The binder covers a largely helical surface of the ribonuclease VapC from Gammaproteobacteria, where exposed leucine and isoleucine side chains lie beside acidic aspartates and glutamates. All structures and binding outcomes described here are computed rather than measured.

Target sequence: MKLFLDACAVIYLIESHQEQGRKTRVLVDDARKANAQLAVSRLSFLECRVLPLKTRNAELLDCYDRFFRLPGLEIVELDTTVIDIATELRANHAGTLRTPDAIQLACALLSGADQFLTGDKKLAAIQEIKVIVV

The binder is a 122-residue nanobody, and its starting sequence is: EVQLVESGGGLVQPGGSLRLSCAASGFTSSINFMAWYRQAPGKGRELVAGITSGGNIKYADSVKGRFTISRDNAKNTLYLQMNSLRPEDTAVYYCAALRFVRDSGGTIKFYWGQGTLVTVSS

The predicted pose of the binder on its target:
């Protein structure tokens, strides 16, 4: 089994001390205990680090660096195949699926993930992958 | 109706070659992305190679230079030529197809075959 996390799920996992962070950590912990693989996009590396860079939060940047170096974590790189799939997703969901979401879904589909973990309720309507909203 | 049927798996020695085939049937519209995935025991499914309708090709780093994906549109068949096989390539190989269904919601359908076993051992 493979669990894909979008950027907001990664942010919840690392930063949130509230209910969404607790739910995310439980889901990730349960997946790891079941020997599931975790996957993220390289786009999440960008999105997770924007605010920490803006605020010069070196400790938080180090936390993200360690997370993205976690042994066994799959990182889906943003190549032409990802962009082709994201473009088709975006074209068919114009006005309801924004570009970052299309890229995240394309990465999850390419990785062969079984589940897509997100904080965005709007993505729950996607049928090809099981979306878990935290 | 929609079916993806894999064939060509088997037992091979390290360094050997196999050619996998995936026959696609029941598709009434264009297929946006076709790919081979594999799953080793106790691991998650991983992309091996994929090809978009625009002809862009992607390989997993672990198979680059050894595997070649191709598609025959006339036969509606996806192929994976696997050369220089290693024990680490042992897995069930799945054919997959991403089809965009043009309806009011823009539904995306991801189809899986049943898989074909490839075993690489000396």
């Amino acid at each position: 089994m493979k669990l894909f996390l979008d950027a907001c799920a990664v942010i919840y996992l690392i930063e949130s001390h509230q209910e969404q962070g607790r739910k995310t950590r439980v889901l990730v912990d349960d997946a790891r205990k079941a020997n599931a693989q975790l996957a993220v996009s390289r786009l999440s590396f960008l999105e997770c680090r924007v605010l920490p860079l803006k605020t010069r939060n070196a400790e938080l940047l180090d936390c993200y660096d360690r997370f993205f170096r976690l042994p066994g974590l799959e990182i889906v790189e943003l190549d032409t195949t990802v962009i082709d799939i994201a473009t088709e997703l975006r074209a068919n969901h114009a006005g309801t699926l924004r570009t970052p979401d299309a890229i995240q879904l394309a990465c999850a589909l390419l990785s062969g993930a079984d589940q897509f973990l997100t904080g965005d309720k709007k993505l729950a309507a996607i049928q090809e992958i099981k979306v878990i909203v935290v | 109706e929609v079916q993806l049927v894999e064939s060509g798996g088997g037992l091979v020695q390290p360094g050997g070659s196999l050619r996998l085939s995936c026959a696609a049937s029941g598709f009434t519209s264009s297929i946006n992305f076709m790919a081979w995935y594999r799953q080793a025991p106790g691991k998650g499914r991983e992309l091996v190679a994929g090809i978009t309708s625009g002809g862009n090709i992607k390989y997993a780093d672990s198979v680059k230079g050894r595997f070649t994906i191709s598609r025959d549109n006339a036969k509606n068949t996806l192929y994976l030529q696997m050369n220089s096989l290693r024990p680490e390539d042992t897995a069930v190989y799945y054919c997959a197809a991403l089809r965009f269904v043009r309806d009011s919601g823009g539904t995306i359908k991801f189809y899986w075959g049943q898989g074909t076993l490839v075993t690489v051992s000396s």

Numbering runs sequentially along each chain, without an antibody scheme. At the start, binder Phe33, Tyr37, Leu47 and Leu98 cover a hydrophobic patch around target Ile85 and Leu110. Of the binder's three variable loops, CDR1 reaches target Glu88, CDR2 faces target Asp79, Thr81 and Asp84, and CDR3 extends to target Leu89, Asn92 and Glu128. Every change is made in the binder, and each variant is compared with the parent sequence, the best design up to that point.

## Variant 1: Phe33→Tyr

The predicted binding outlook for Phe33→Tyr is negative. In the parent sequence, this CDR1 ring rests against target Thr81, Ile85 and Leu110. The variant cannot be placed reliably on the target, so its contacts are unknown, though an added hydroxyl may be costly to bury on so nonpolar a patch. Phe33 stays.

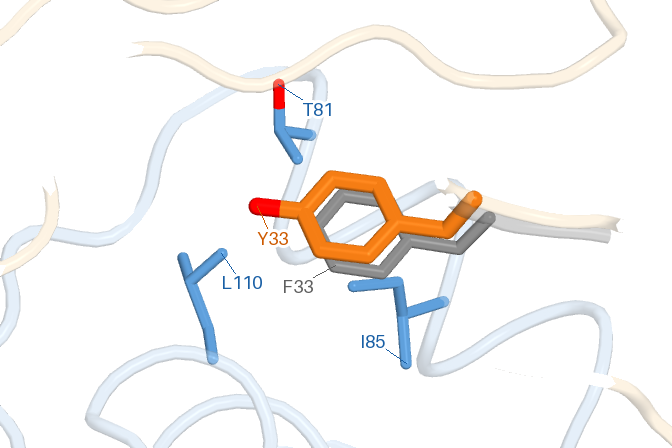
Phe33→Tyr, with the old side chain in gray, the new one in orange, and target Thr81, Ile85 and Leu110 in blue. Throughout, dashed lines are the polar contacts of just the one model drawn; the text goes by what most predictions agree on, which may be fewer bonds.

## Variant 2: Thr107→Ser

If the binder is given Thr107→Ser, it is expected to bind the target no differently. This CDR3 threonine only grazes target Gln127 and Glu128, and serine makes no lasting contact, so the missing methyl probably matters little. Binder Phe110 meets target Leu109 without evident benefit, and the change is not kept.

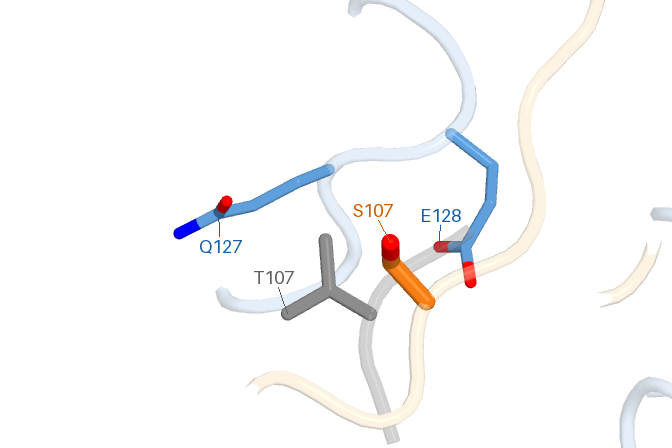
Thr107→Ser, shown with target Gln127 and Glu128.

## Variant 3: Gly54→Arg

Bearing Gly54→Arg, the binder is predicted to bind more strongly. Glycine at this CDR2 position has no stable contact, whereas arginine forms a salt bridge with target Asp84. A long, positive side chain reaching an acidic helix plausibly explains the gain. Elsewhere, binder Phe110 settles against target Leu109, and binder Lys58 leaves target Leu110. Arg54 joins the parent sequence.

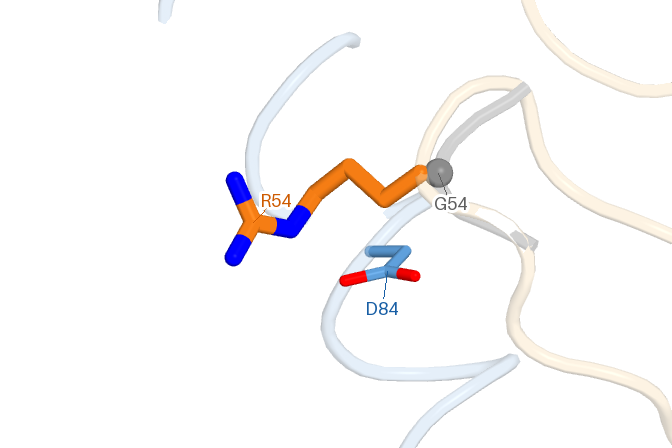
Gly54→Arg, shown with target Asp84.

## Variant 4: Asn56→Ser

For Asn56→Ser, the computed binding outlook is neutral. The CDR2 asparagine hydrogen-bonds to target Asp84, while the shorter serine only brushes target Thr80, Thr81 and Asp84. That bond appears dispensable, perhaps because binder Thr52 and Arg54 also hold the aspartate. Asn56 is retained.

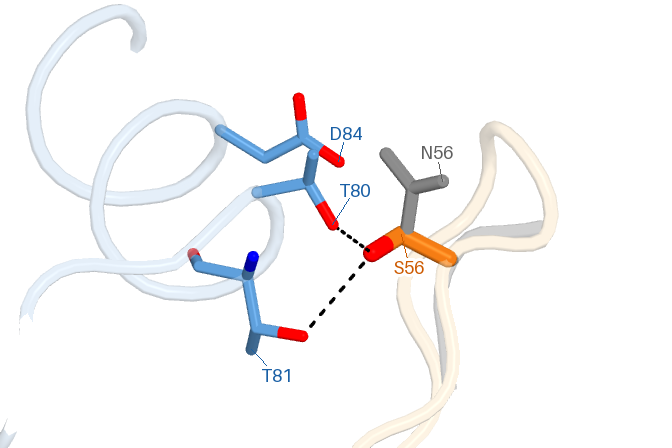
Asn56→Ser, shown with target Thr80, Thr81 and Asp84.

## Variant 5: Lys58→Arg

Given Lys58→Arg, the binder is predicted to bind the target better. The CDR2 lysine lies against target Asp79 and Thr81 and forms a salt bridge with the aspartate. Arginine preserves these contacts, reaches target Leu110 and hydrogen-bonds to the backbone of target Glu77. Since the charge is unchanged, the benefit probably comes from its broad guanidinium group, which donates hydrogen bonds in several directions.

Binder Arg54 also nestles against target Asp84, while binder Phe33 and Tyr37 lose touch with target Thr81 and Gly112, respectively. Arg58 is carried forward.

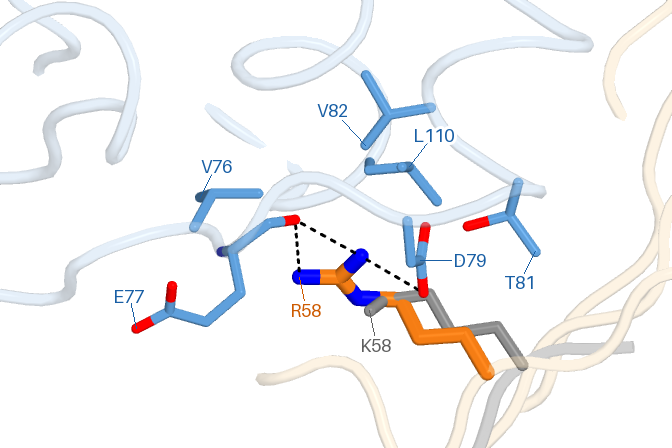
Lys58→Arg among target residues including Glu77, Asp79, Thr81 and Leu110.

## Variant 6: Asn56→Gly

With Asn56→Gly, the binder is expected to bind less strongly. The asparagine now rests on target Thr80 as well as bonding to target Asp84, and glycine is left with only glancing contact. Serine gives up the same bond harmlessly in an earlier parent sequence, so the cost may lie in the lost packing or in glycine's backbone flexibility. Asn56 stays.

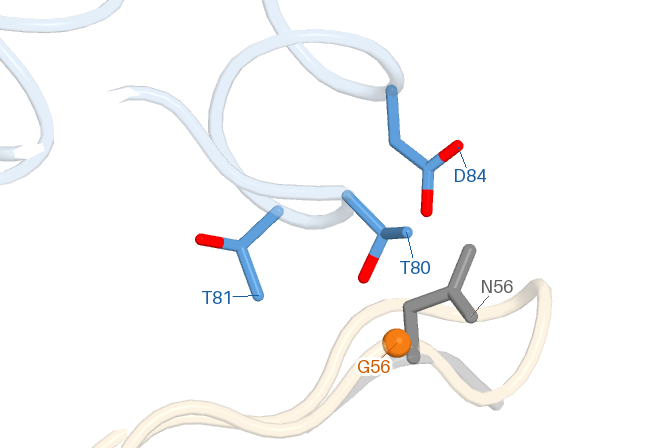
Asn56→Gly, shown with target Thr80, Thr81 and Asp84.

## Variant 7: Phe110→Arg

The predicted binding outlook for Phe110→Arg is positive, by a large margin. The CDR3 phenylalanine leans on target Leu109, whereas arginine hydrogen-bonds to the backbone of target Ala113, in the loop beyond that helix. Binder Tyr37 also regains target Gly112. Loops often leave backbone carbonyls available, which may make a long hydrogen-bond donor more useful here than a ring. Arg110 enters the parent sequence.

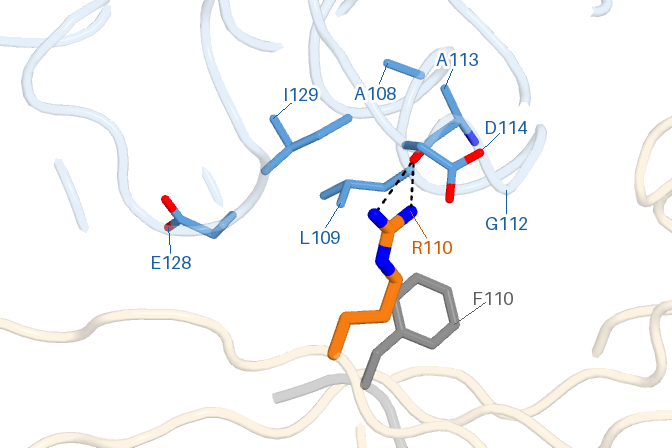
Phe110→Arg among target residues including Leu109, Gly112, Ala113 and Asp114.

## Variant 8: Phe33→Tyr

If the current parent sequence is given Phe33→Tyr, it is predicted to bind worse. Phenylalanine here contacts target Ile85, and tyrosine adds target Leu110. However, binder Leu47 and Arg58 both lose that leucine, and binder Tyr37 loses its hydrogen bond to the backbone of target Leu109. New contacts, from binder Tyr37 to target Ser111 and binder Arg58 to target Thr81, apparently fail to compensate. The hydroxyl may unsettle the surrounding fit, and the change is dropped.

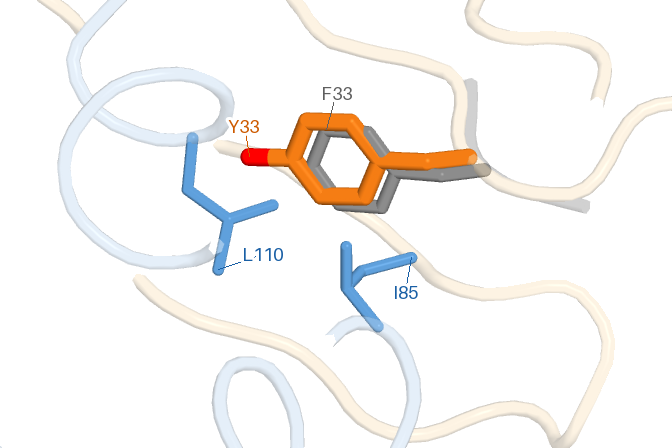
Phe33→Tyr, shown with target Ile85 and Leu110.

## Variant 9: Gly106→Ala

Bearing Gly106→Ala, the binder is predicted to bind with about the same strength. The CDR3 glycine skims target Asn92, while alanine sits against target Gln127, and binder Arg102 and Thr107 take up contact with target Asn92. These additions bring no clear gain, for reasons the contacts do not reveal. Gly106 remains.

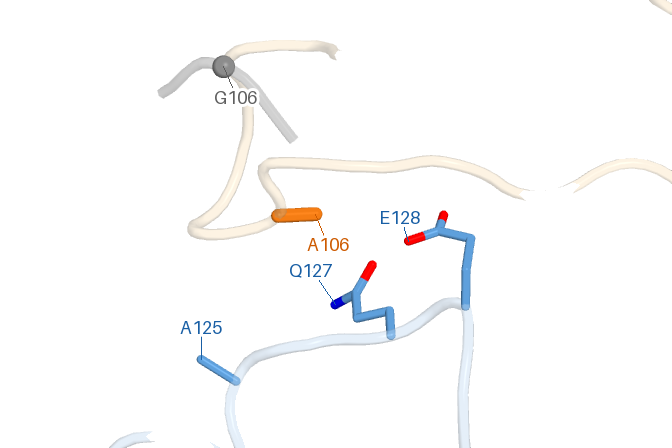
Gly106→Ala, with the old binder laid onto the new pose beside target Ala125, Gln127 and Glu128.

## Variant 10: Arg58→Gly

Arg58→Gly has a negative predicted binding outlook. Glycine forfeits the salt bridge to target Asp79, the bond to the backbone of target Glu77 and the contact with target Leu110. Binder Leu47 also loses that leucine, and binder Tyr37 its bond to target Leu109, suggesting that arginine steadies the wider interface. Arg58 is retained.

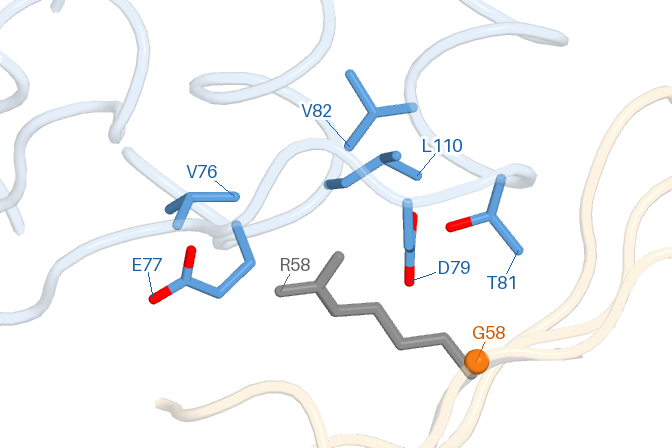
Arg58→Gly among target residues including Glu77, Asp79, Thr81 and Leu110.

## Variant 11: Ser53→Asp

If the binder is given Ser53→Asp, it is expected to bind much as before. This CDR2 serine has no persistent partner, and aspartate brings a negative charge near target Glu88. Any repulsion seems small, possibly because water screens it. The parent sequence keeps Ser53.

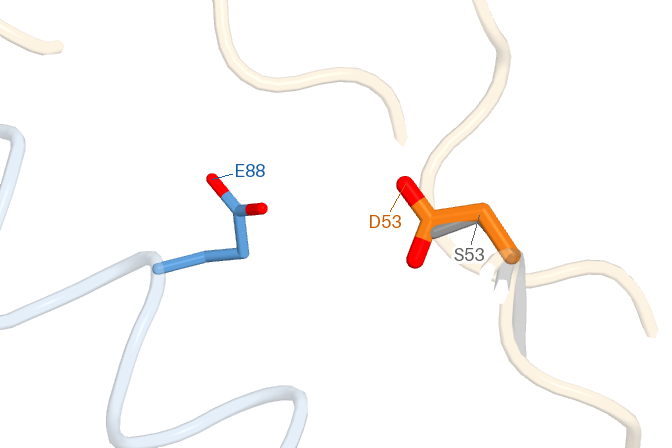
Ser53→Asp, shown with target Glu88.

## Variant 12: Asn32→Val and Phe33→Trp

Bearing both Asn32→Val and Phe33→Trp in CDR1, the binder is predicted to bind more strongly. Valine stays against target Glu88 but lacks asparagine's hydrogen bond to it. Tryptophan spans target Thr81, Ile85 and Leu110, where phenylalanine reaches only the isoleucine. Binder Tyr37 loses its bond to target Leu109. Fuller coverage of the hydrophobic patch could outweigh the lost bonds, but neither change is tested alone, so neither can take the credit. Both are carried forward.

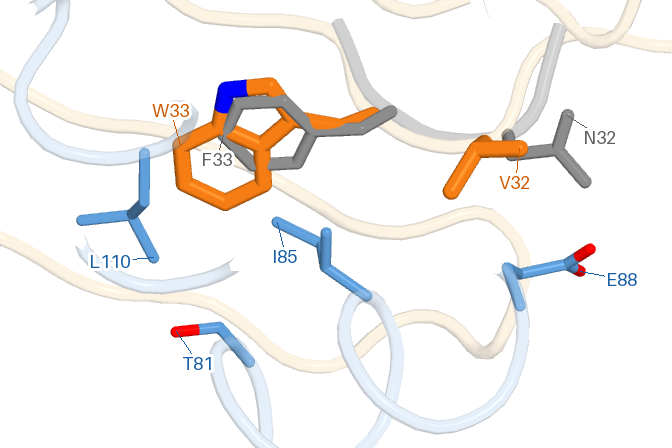
Asn32→Val and Phe33→Trp, shown with target Thr81, Ile85, Glu88 and Leu110.

## Variant 13: Thr52→Gln

The computed binding outlook for Thr52→Gln is strongly negative. The CDR2 threonine fits against target Thr81 and Asp84, hydrogen-bonding to the latter. Glutamine keeps these contacts and even adds a bond to target Thr81. Yet binder Val32, Trp33 and Leu47 lose target Glu88, Ile85 and Leu110, respectively. The longer side chain may prop the surfaces apart, buying a local bond at the expense of broader packing. Thr52 stays.

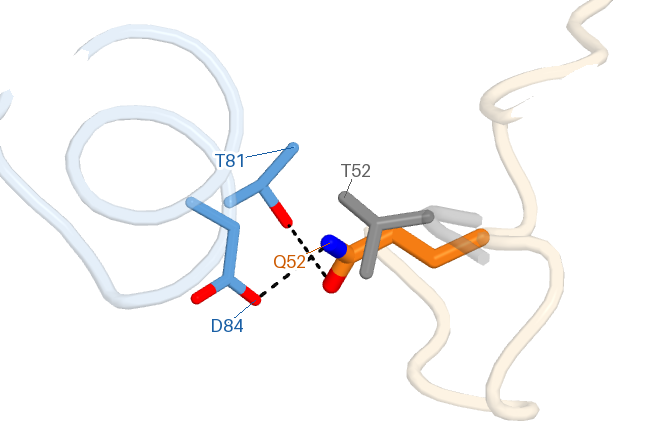
Thr52→Gln, shown with target Thr81 and Asp84.

## Variant 14: Phe100→Trp

Given Phe100→Trp, the binder is expected to bind no differently. The CDR3 phenylalanine lies against target Asn92, and tryptophan hydrogen-bonds to it instead. Binder Tyr37 recovers its bond to target Leu109, and binder Ile108 touches target Glu128, but the exchange appears roughly even. The change is not kept.

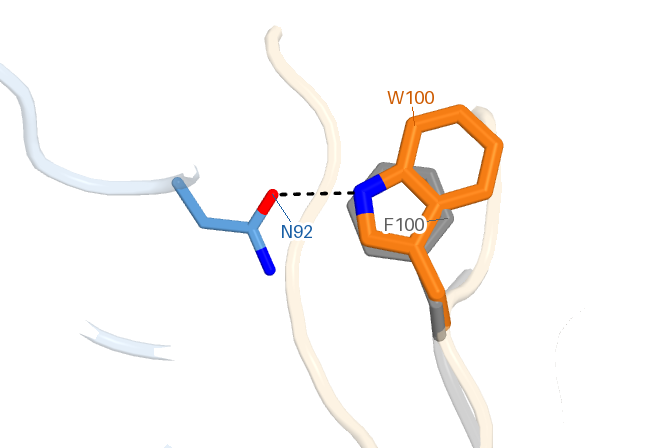
Phe100→Trp, shown with target Asn92.

## Variant 15: Ile108→Leu

With Ile108→Leu, predicted binding strength is essentially unchanged. The CDR3 isoleucine contacts target Glu88 and Leu89. Leucine keeps the latter and meets target Glu128, also bonding to it through its own backbone. Losses elsewhere may offset this, as binder Trp33, Leu47 and Arg58 give up packing with target Ile85, Leu110 and Asp79, respectively. Ile108 remains.

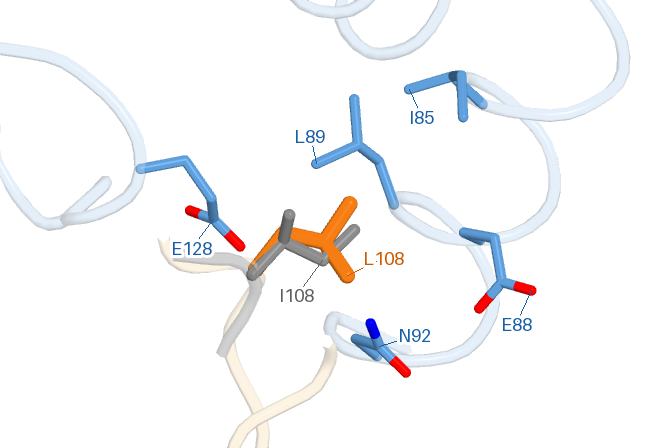
Ile108→Leu among target residues including Glu88, Leu89 and Glu128.

## Variant 16: Ile108→Asn

For Ile108→Asn, the predicted binding outlook is neutral. Asparagine trades contact with target Glu88 and Leu89 for packing and a hydrogen bond with target Glu128. Binder Phe100 covers the vacated residues, which may explain the tolerance, although binder Leu98 loses target Ile85. The parent sequence is unaltered.

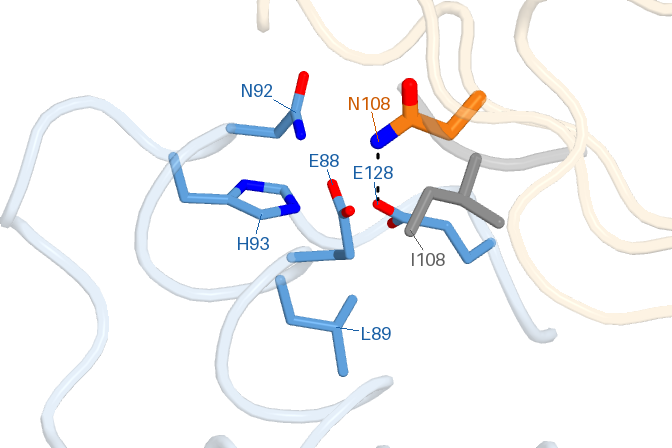
Ile108→Asn among target residues including Glu88, Leu89 and Glu128.

## Variant 17: Trp33→Val and Arg58→Tyr

If the binder is given Trp33→Val and Arg58→Tyr, it is predicted to bind far worse. Of tryptophan's partners, valine keeps only target Ile85. Tyrosine keeps only target Thr81, losing arginine's salt bridge to target Asp79 and its bond to target Glu77. Neither reaches target Leu110, and binder Arg110 replaces binder Leu98 against target Leu109. Lost hydrophobic cover and lost charge pairing may both contribute, but their shares cannot be separated. Both changes are discarded.

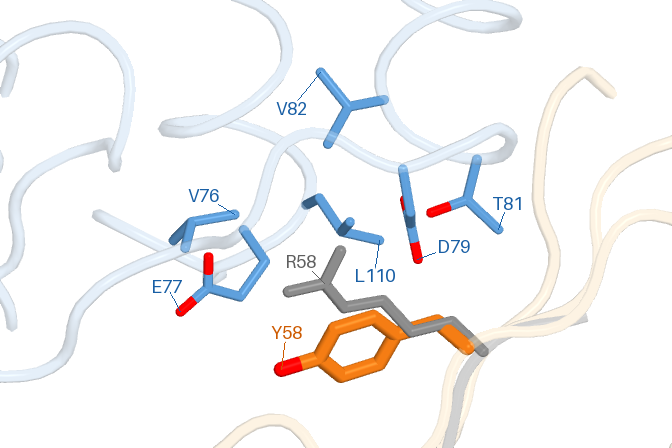
Arg58→Tyr among target residues including Glu77, Asp79, Thr81 and Leu110.

## Variant 18: Phe100→Glu

Bearing Phe100→Glu, the binder is expected to bind with much the same strength. Glutamate preserves the ring's contact with target Asn92 while approaching the like charge of target Glu88. Since tryptophan is also tolerated, this position appears undemanding. Phe100 stays.

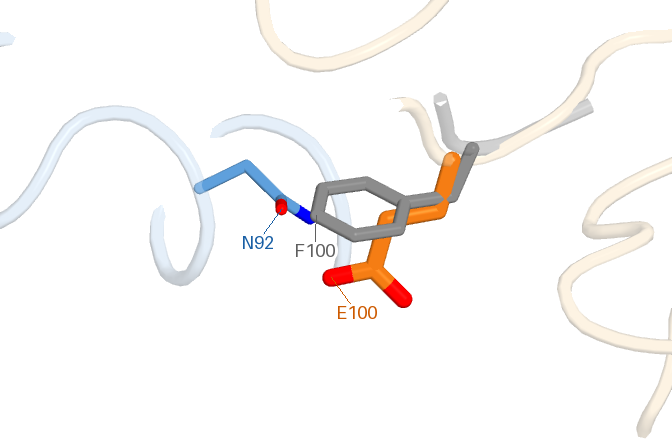
Phe100→Glu, shown with target Asn92.

## What this surface asks of a binder

The best design overall is variant 12, which carries Asn32→Val, Phe33→Trp, Gly54→Arg, Lys58→Arg and Phe110→Arg. It is predicted to bind far better than the start, and its interface is modelled with confidence.

Final sequence: EVQLVESGGGLVQPGGSLRLSCAASGFTSSIVWMAWYRQAPGKGRELVAGITSRGNIRYADSVKGRFTISRDNAKNTLYLQMNSLRPEDTAVYYCAALRFVRDSGGTIKRYWGQGTLVTVSS

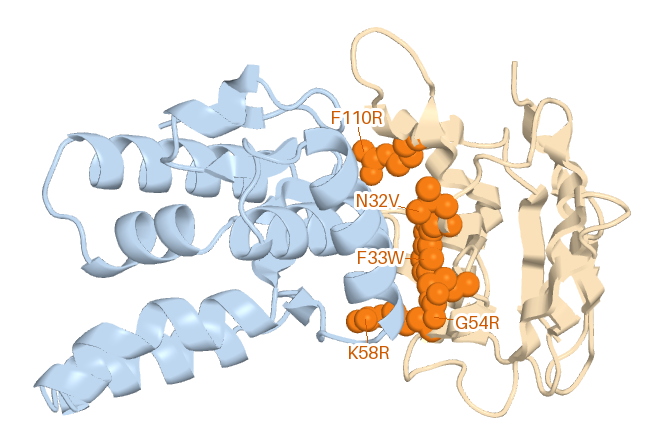
The whole final complex, with the target in pale blue, the binder in pale orange and the side chains that differ from the start as orange spheres.

The predictions favor a hydrophobic center bordered by arginines. Binder Trp33, Tyr37, Leu47 and Leu98 cover the patch formed by target Ile85, Leu109 and Leu110. Binder position 33 does best with a large aromatic side chain lacking a hydroxyl, though tryptophan's advantage is seen only alongside Val32. Around this center, binder Arg54 pairs with target Asp84, and binder Arg58 holds target Asp79 and the backbone of target Glu77. Binder Arg110, which brings the largest predicted gain, reaches the backbone of target Ala113.

In the binder's CDR2, the predictions also favor compact threonine at position 52 and a small polar side chain at 56. They disfavor glutamine at 52, glycine at 56 or 58, tyrosine at 33, and valine at 33 combined with tyrosine at 58. Binder positions 53, 100, 106, 107 and 108 tolerate the changes tried without benefiting from them. On this surface, an added hydrogen bond is not enough to predict a gain, and the favored designs pair their polar contacts with a well-covered hydrophobic center.